The site on this DUF3846 domain-containing protein from Bacillales poses a mixed chemical problem. Aspartate and glutamate side chains, which are costly to strip of water, lie among hydrophobic residues and exposed backbone groups, and a binder has to accommodate them together. The binder here is an antibody Fv with a heavy and a light variable domain. All structures and binding outcomes are computational estimates, and none has been measured.

Target sequence: MITVLIKHPHEDVAPIQIKDTDDVTRLVGGDFEVLADDRLDGVSLLVNEDLRGVAANNFPVTTDGFLDWVYGPCVFVKADGTSLTDEDMEKIRKYLASHV

Starting design: VH: QVQLVESGGGVVRPGRSLRLSCAASGFTFSKYEMNWVRQAPGKGLEWVAYISKKGYYIYYRDSVKGRFTISRDDSKNTLYLQMNSLRTEDTAVYYCARAIDRFLTPFIGRKPSDVWGLGTTVTVSS VL: DIVMTQSPLSLSVTPGEPASISCRSSQSLLYNSVYILLDWYLQKPGHSPQLLIYLASNRFSGVPDRFSGSGSGTEYTLKISRVEAEDVGVYYCMQRVKFPYTFGQGTKLEIK

Backbone model:
């Protein structure tokens, strides 16, 4: 079990325990892709791109120099597969606050 | 058996177009990121383009950006490379390559390529 | 772009002897403060490339244990403890830290 953060549209991030990637698939409502953002060093963002344009806009991101969106629920995980630390969670909260 | 087979290569004059296809079999194509990699005669490997599993994240090397378009059709298990405005320096063998399954590094994108096709030859000459 | 520089570009080895191939990058290959995104590929004569080593030091499935990778920062090494005739071909290092992905120039391994 590892601690990750789930982010739903219009909600604050919340900690949750996962065993494996199947738990991530259930949490985001389908297959996920890894979205990297340089501002989240050591943390990966797991998004369900099948929800693009269908589910609610969650928060903005930058991909290949263009402003884009995360759609529907997503999960933040530590890139090495261990639990997010308090420092990691604070970094994630600051990242999300910067897009208000 | 897991297999990638490229086609659509040929000999063309500069400024013309070609479309390469890469037929995938023996695995669930829609679960894999894909790359095109090329090799000029007597030269080393050169990465050309990347496409994510769902096709929303696409990157090109600068020298082909605006001229080449990578795409995928998961219903046909096929990867494509549309090559427009071809130049002599685009002459190469073109390989399609499948990125490794994420289970080894489940939370990292940008995976190495574990399955490669046999290649298709593109020759651009006057 | 991250420049990858291999040395030597050509290597002639007596069967059963060790071989060592170096790869230098123009910047660190550490990604997300966690993983070194450096791989090694072998292209045997007349064949397409095959993955040997990923994440600097992990052997891909089916790769003999005589192959090993090491390094950090900007300096990486592929070693073959005892070269066999089947190891002939061109060895490439590749980085996937930043797009565009870039390969070294290749190191041609031949048997003496």
């Amino acid at each position: 079990m590892i601690t990750v953060l789930i982010k739903h549209p219009h909600e604050d991030v919340a900690p949750i325990q996962i065993k494996d990637t199947d738990d991530v698939t259930r949490l985001v409502g389908g297959d996920f892709e890894v979205l990297a953002d340089d501002r989240l060093d050591g943390v990966s963002l797991l998004v369900n791109e099948d929800l693009r344009g269908v589910a609610a806009n969650n928060f903005p991101v930058t991909t290949d120099g263009f402003l884009d969106w995360v759609y529907g629920p997503c999960v933040f995980v530590k890139a090495d597969g261990t639990s997010l630390t308090d420092e990691d969670m604070e970094k994630i909260r600051k990242y999300l606050a910067s897009h208000v | 058996q897991v297999q990638l087979v490229e086609s659509g290569g040929g000999v063309v004059r500069p400024g013309r177009s070609l479309r390469l296809s890469c037929a995938a079999s023996g695995f669930t194509f829609s679960k894999y990121e894909m790359n095109w990699v090329r090799q000029a005669p007597g030269k080393g490997l050169e990465w050309v383009a990347y496409i994510s599993k769902k096709g929303y994240y696409i990157y090109y090397r600068d020298s082909v950006k605006g001229r080449f378009t990578i795409s995928r059709d998961d219903s046909k298990n096929t990867l494509y490379l549309q090559m427009n405005s071809l130049r002599t320096e685009d002459t190469a063998v073109y390989y399609c390559a499948r990125a490794i399954d994420r289970f080894l590094t489940p939370f990292i994108g940008r995976k190495p390529s574990d399955v490669w096709g046999l290649g298709t030859t593109v020759t651009v000459s006057s | 772009d991250i420049v990858m520089t291999q040395s030597p570009l050509s290597l002639s080895v007596t069967p059963g002897e060790p071989a060592s191939i170096s790869c230098r990058s123009s910047q660190s290959l550490l990604y997300n403060s966690v993983y070194i995104l450096l791989d090694w590929y072998l292209q045997k004569p007349g064949h397409s490339p095959q993955l040997l080593i990923y994440l600097a030091s992990n052997r891909f499935s089916g790769v003999p244990d005589r192959f090993s990778g090491s390094g950090s920062g900007t300096e990486y090494t592929l070693k073959i403890s005892r070269v066999e005739a089947e190891d002939v071909g061109v060895y490439y290092c590749m980085q996937r830290v930043k797009f565009p992905y870039t390969f070294g120039q290749g190191t041609k391994l031949e048997i003496k």

Numbering is sequential along each chain and follows no antibody scheme. Binder residues are marked heavy or light, and all others belong to the target. At the start, heavy CDR-H2 faces Asp31, Glu33, Glu49 and Asp50, heavy Phe107 in CDR-H3 rests against Leu46, Val77 and Gly81, and light CDR-L1 meets the loops around Asp41 and Ala79. This design is the current lead until a mutation improves on it.

The predicted affinity conferred by heavy R102S about equals that of the current lead. In CDR-H3, heavy Arg102 forms a salt bridge with target Asp31 and leans on Phe32, whereas serine makes no lasting contact. The bridge apparently contributes little net energy, perhaps because water serves these charges nearly as well. The lead is unchanged.

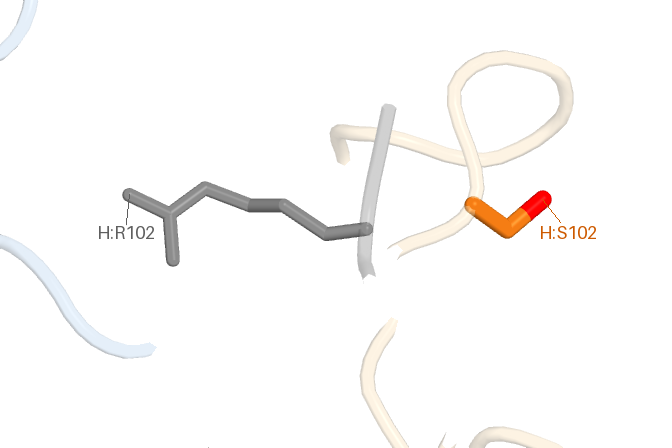
Heavy R102S, with the old binder laid onto the new pose, the old side chain gray and the new one orange; target residues, blue in close-ups, are too distant to be drawn here. These views use one predicted model apiece and draw its polar contacts as dashes; the discussion ignores those that don't recur across predictions.

With light S33Y, predicted binding goes down. Light Ser33 in CDR-L1 hydrogen bonds to target Asp41 through both its backbone and its hydroxyl, while tyrosine only lies against that residue. The ring may be too bulky for a close polar fit with this loop, and serine stays.

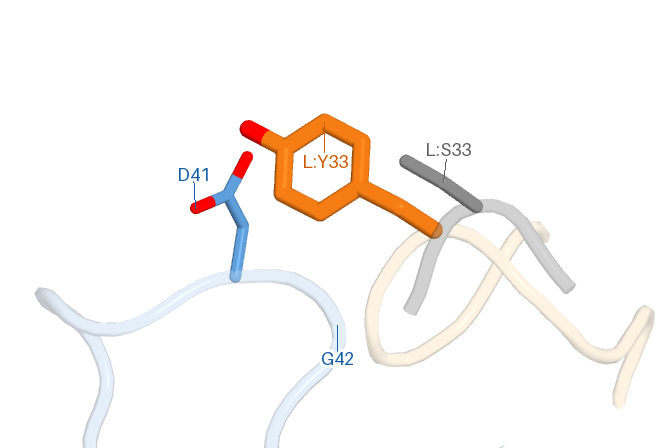
Light S33Y beside target Asp41 and Gly42.

When heavy Y56R is modeled, the complex is strongly destabilized. Heavy Tyr56 in CDR-H2 sits against target Glu49 and Arg52. Arginine keeps the same neighbors but brings its positive charge close to Arg52, and that repulsion probably outweighs any attraction to Glu49. An acidic surface can still be locally unsuited to a cation, and the mutation is dropped.

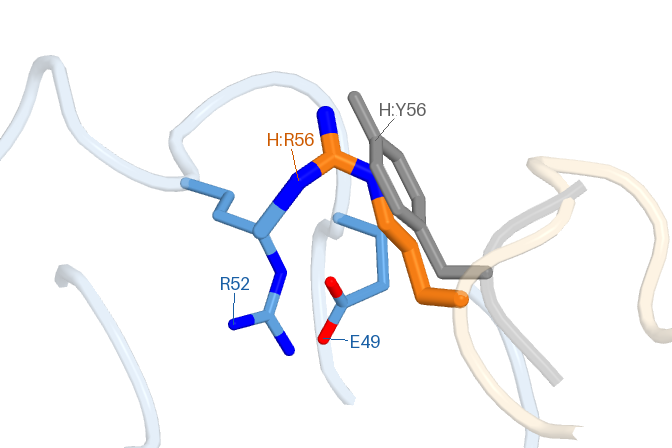
Heavy Y56R with target Glu49 and Arg52.

For the light Y31P design, the computed verdict is an equivalent binder. This CDR-L1 position is peripheral: tyrosine only grazes target Ala36, and proline just brushes Asp41. Elsewhere, heavy Pro106 gains contact with Thr21, light Val34 takes over packing against Gly42 from light Asn32, and heavy Arg102 leaves Asp31 and Phe32. These shifts seem to balance, and the lead stands.

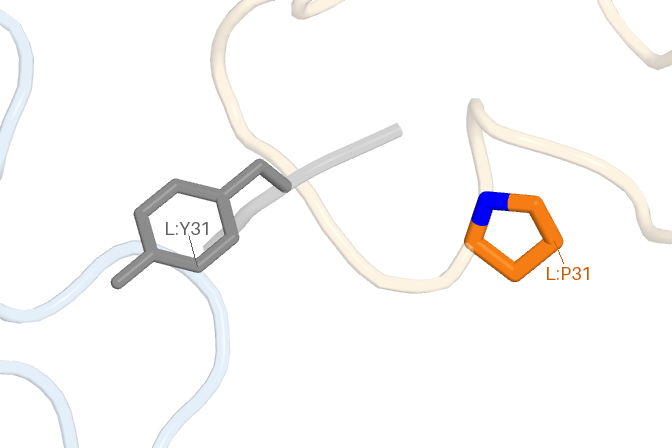
Light Y31P, with the old binder laid onto the new pose and no target residue near enough to draw.

Heavy R102K confers a predicted affinity on a par with the current lead. Lysine keeps the charge but holds neither target Asp31 nor Phe32, while heavy Tyr56 gains a hydrogen bond to Asp50. As with serine, the result suggests that the contacts of heavy Arg102 are dispensable. Arginine remains.

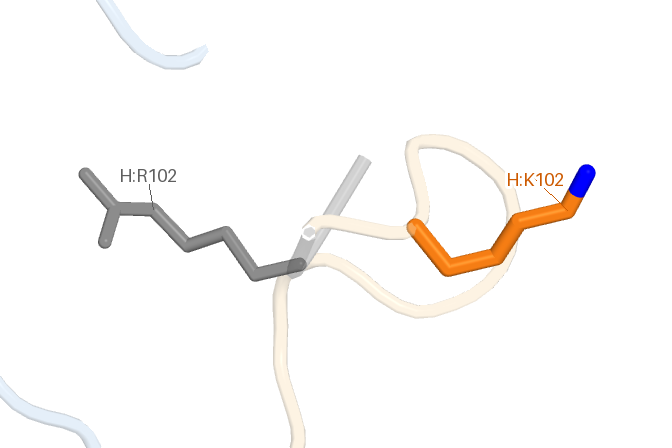
Heavy R102K, with the old binder superimposed on the new pose and no target residue within drawing range.

With heavy Y57R, predicted binding goes up. Heavy Tyr57 in CDR-H2 lies against target Glu33, Leu35 and Glu49 and hydrogen bonds to Glu49. Arginine keeps the Leu35 contact and forms salt bridges with Glu49 and Asp68. It also approaches Arg52, but here, unlike at heavy position 56, direct pairing with carboxylates plausibly pays for the repulsion. Although heavy Arg102 loses Phe32 and light Ser33 loses its backbone hydrogen bond to Asp41, this design becomes the current lead.

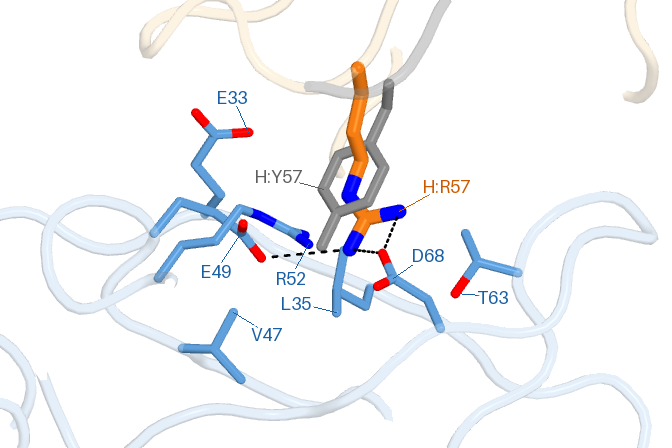
Heavy Y57R among target residues including Glu33, Leu35, Glu49, Arg52 and Asp68.

When light S33T is modeled, the complex is essentially unaffected. The serine hydrogen bond to target Asp41 gives way to threonine packing against Asp41 and Gly42. Since a small residue can give up that bond without evident cost, the earlier tyrosine penalty more likely reflects bulk. Serine is retained.

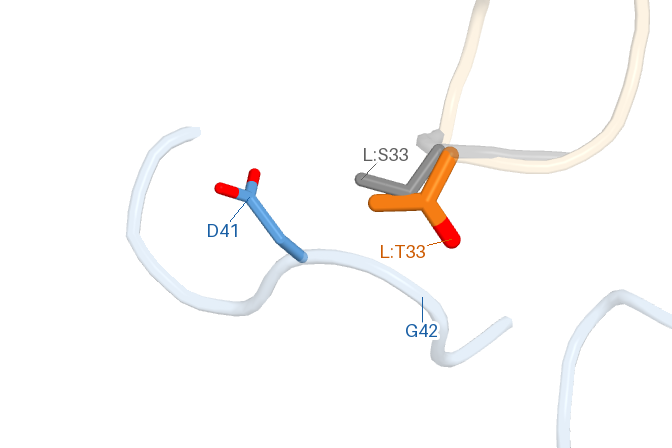
Light S33T next to target Asp41 and Gly42.

For heavy K54Y, the computed verdict is a comparable binder. Heavy Lys54 in CDR-H2 makes a salt bridge with target Asp50 and a backbone hydrogen bond to Glu33. Tyrosine gives these up but still covers Glu33, Glu49 and Asp50, and it hydrogen bonds to the Asp31 backbone, while heavy Arg102 regains Phe32. The trade appears even and is not carried forward.

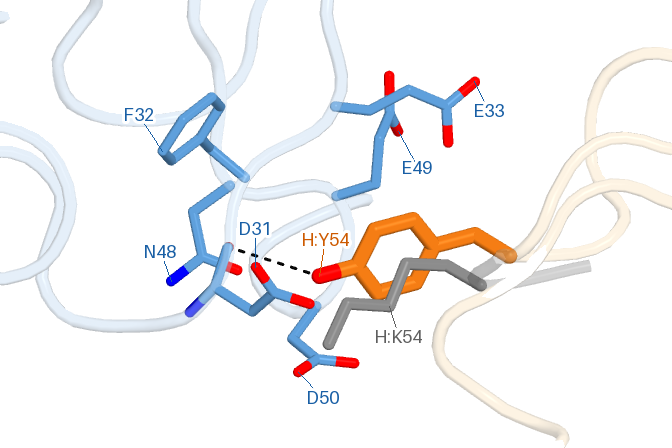
Heavy K54Y with target Asp31, Phe32, Glu33, Asn48, Glu49 and Asp50.

The predicted affinity conferred by heavy R57L trails that of the current lead. Leucine cannot pair with target Glu49 or Asp68 and scarcely reaches Leu35, and heavy Tyr59 loses its packing against Asp64 and Phe66. New backbone hydrogen bonds from heavy Lys53 to Glu33 and light Ser33 to Asp41 do not compensate. Reach and charge both seem to matter here, and arginine stays.

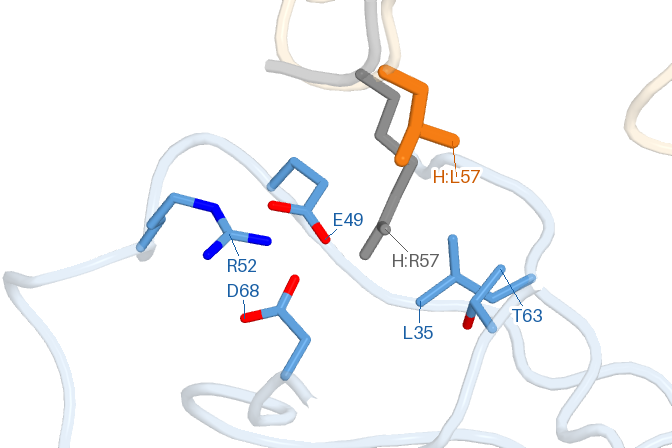
Heavy R57L with target Leu35, Glu49, Arg52, Thr63 and Asp68.

With heavy Y59M, predicted binding stays put. In the lead, heavy Tyr59 of CDR-H2 hydrogen bonds to target Asp64 and rests against Asp64 and Phe66. Methionine keeps only the Phe66 contact, which suggests that the link from this position to Asp64 adds little. The lead keeps its tyrosine.

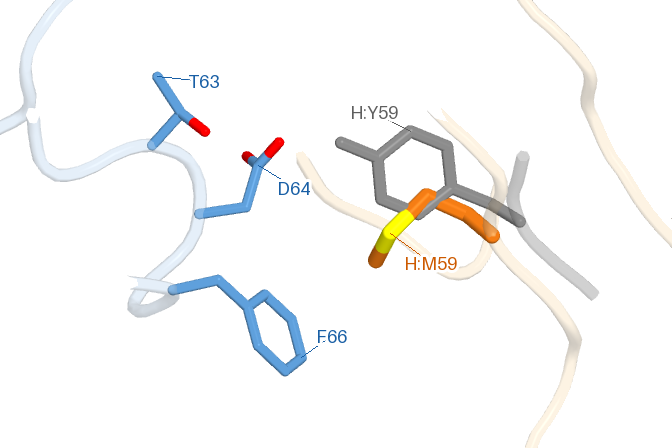
Heavy Y59M near target Thr63, Asp64 and Phe66.

When heavy G109W is modeled, the complex is destabilized. Heavy Gly109 in CDR-H3 hardly meets target Val34. Tryptophan packs against target Val34 and Thr63, while heavy Tyr59 loses its hold on Asp64. That loss is tolerated in the methionine design, so crowding or reduced backbone freedom is the likelier cause. Glycine is kept.

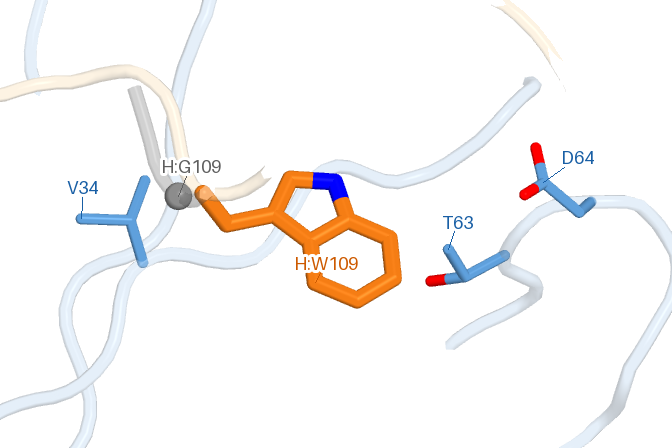
Heavy G109W with target Val34, Thr63 and Asp64.

The light F99Y design is computed to be an equivalent binder. Either ring at this CDR-L3 position lies against target Asp64, and the added hydroxyl finds no hydrogen bond to the target. Heavy Tyr59 again releases Asp64, and heavy Lys54 stops packing against Glu33, with no clear net cost. The mutation is not adopted.

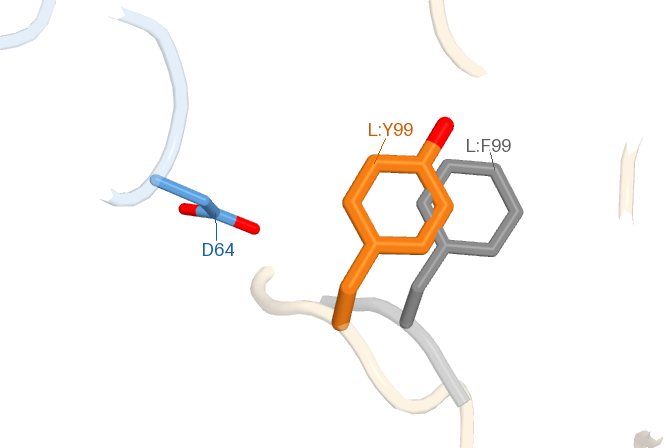
Light F99Y beside target Asp64.

The expected affinity with heavy K54N roughly matches that of the current lead. Asparagine loses the salt bridge to target Asp50 and packs only against Glu49, but it preserves the backbone hydrogen bond to Glu33 and bonds to the Glu49 backbone. Heavy Lys53 gains a backbone bond to Glu33, and heavy Arg102 recovers Phe32. Neutral hydrogen bonding again seems able to stand in for charge here. Lysine remains.

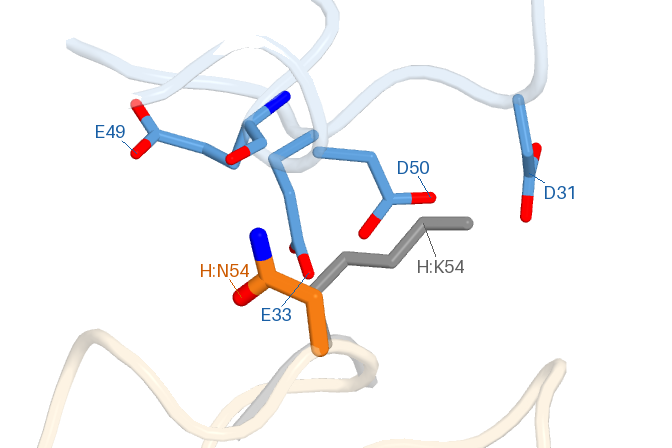
Heavy K54N with target Asp31, Glu33, Glu49 and Asp50.

With light Y31R, predicted binding falls. Tyrosine skims target Ala36, and arginine only skims Ala36 and Asp64, forming no salt bridge. Light Phe99 gains a backbone hydrogen bond to Asp64, heavy Tyr59 loses that residue, and light Asn32 loses its bond to the Gly42 backbone. The direct contacts do not explain the decline, though a disturbance of CDR-L1 might. The lead is unchanged.

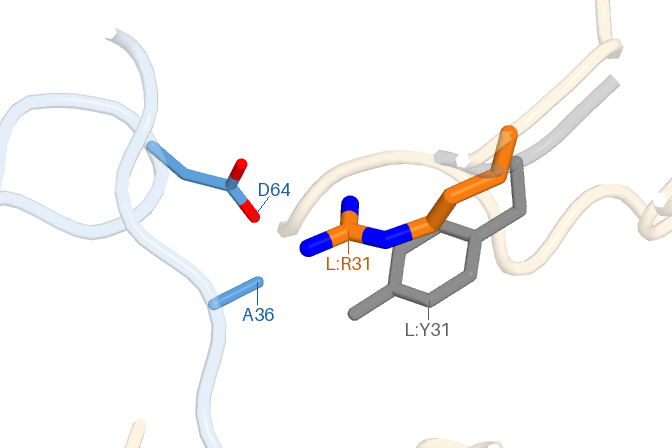
Light Y31R with target Ala36 and Asp64.

Modeling heavy F107Q gives a less stable complex. In the lead, heavy Phe107 nestles against target Ile2, Leu46, Val77 and Gly81. Glutamine retains the backbone hydrogen bond to Ser44 but packs only against Ala79 and Gly81, and a new backbone bond between light Asn32 and Gly42 does not offset the loss. A polar amide probably cannot replace the ring on this hydrophobic patch, and the mutation is set aside.

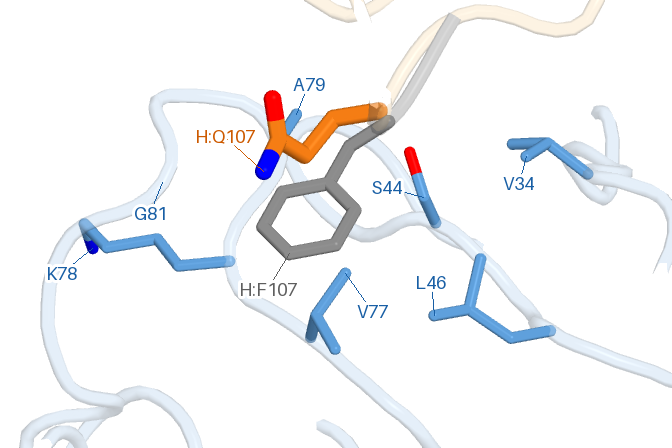
Heavy F107Q among target residues including Ser44, Leu46, Val77, Ala79 and Gly81.

For light N32W, the computed verdict is a severely impaired binder. Light Asn32 hydrogen bonds to target Ser44 and to the backbone of Gly42 and Val43, and it touches Gly42 and Ala79. Tryptophan makes none of those bonds and lies against Ala36, Asp41 and Gly42. The pose shifts, and light Val34 comes away from Ala79 and Asp80. The indole is probably too large for this spot, and the lead stands.

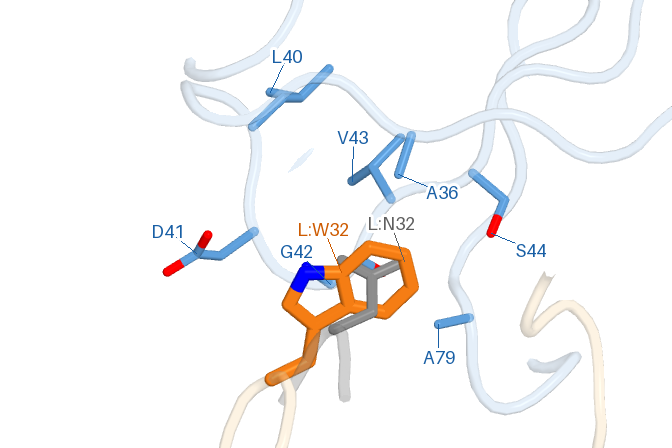
Light N32W with target Ala36, Leu40 through Ser44, and Ala79.

The predicted affinity conferred by heavy F107W exceeds that of the current lead. Tryptophan preserves the backbone hydrogen bond to target Ser44 and the packing against Leu46, Val77 and Gly81, and it reaches Thr21 in place of Ile2. Together with the glutamine result, this suggests that the patch rewards a broad aromatic surface. This design, which also carries heavy Y57R, becomes the current lead.

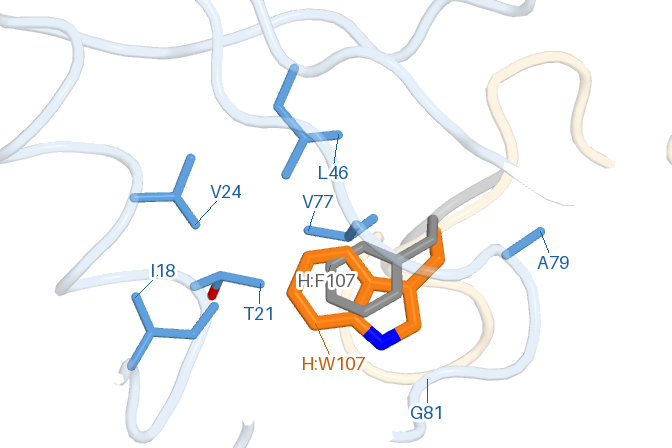
Heavy F107W among target Ile18, Thr21, Val24, Leu46, Val77, Ala79 and Gly81.

With light N32H, predicted binding rises. In this lead, light Asn32 hydrogen bonds to the backbone of target Gly42 and Val43 and packs against Gly42. Histidine gives up Val43, keeps the Gly42 interactions and adds packing against Ala79. Heavy Trp107 also reaches Ala79 as light Val34 leaves it, and heavy Lys53 gains a backbone bond to Glu33. The compact imidazole may add surface while preserving the polar fit that tryptophan loses. The mutation is kept.

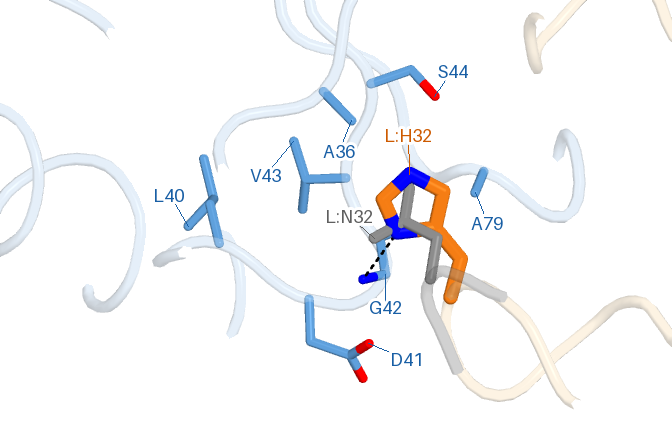
Light N32H with target Ala36, Leu40 through Ser44, and Ala79.

The best design overall combines heavy Y57R/F107W with light N32H. It is predicted to bind far better than the start, and its interface is modeled with confidence.

Final design: VH: QVQLVESGGGVVRPGRSLRLSCAASGFTFSKYEMNWVRQAPGKGLEWVAYISKKGYRIYYRDSVKGRFTISRDDSKNTLYLQMNSLRTEDTAVYYCARAIDRFLTPWIGRKPSDVWGLGTTVTVSS VL: DIVMTQSPLSLSVTPGEPASISCRSSQSLLYHSVYILLDWYLQKPGHSPQLLIYLASNRFSGVPDRFSGSGSGTEYTLKISRVEAEDVGVYYCMQRVKFPYTFGQGTKLEIK

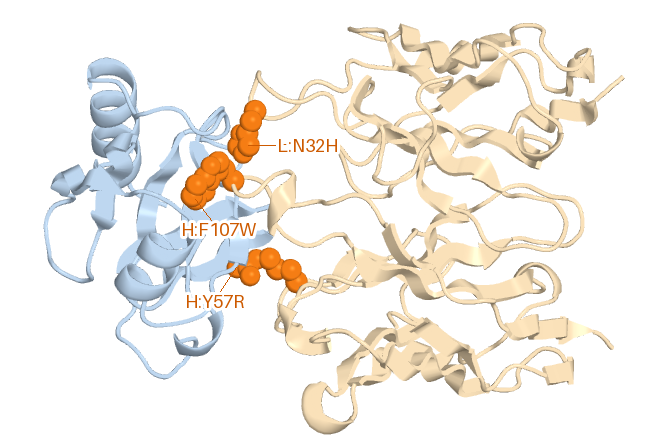
The whole final complex, with the target pale blue, the binder pale orange and the side chains that differ from the start as orange spheres.

On this target, the predictions favor a long cationic side chain at heavy 57, where arginine in the final model pairs with Glu33, Glu49 and Asp68. They favor a large aromatic at heavy 107, where tryptophan covers Thr21, Val24, Leu46, Val77, Ala79 and Gly81. At light 32 they favor a compact hydrogen-bonding residue, with histidine the best of those tried, against Gly42 and Ala79.

Around these positions, heavy Lys53 pairs with Asp31, heavy Arg110 pairs with Asp64, and light Val34 and light Tyr35 rest against Asp80, though none of these is tested by mutation. Heavy 54, 59 and 102 and light 99 tolerate the replacements tried, even where a salt bridge is lost.

The predictions disfavor arginine where it finds no salt bridge, as at light 31 and especially at heavy 56 beside target Arg52. They also disfavor leucine at heavy 57, glutamine at heavy 107, and large rings at light 32, light 33 or heavy 109. Added charge appears to help where it reaches carboxylates directly, and added bulk where the target has room to receive it.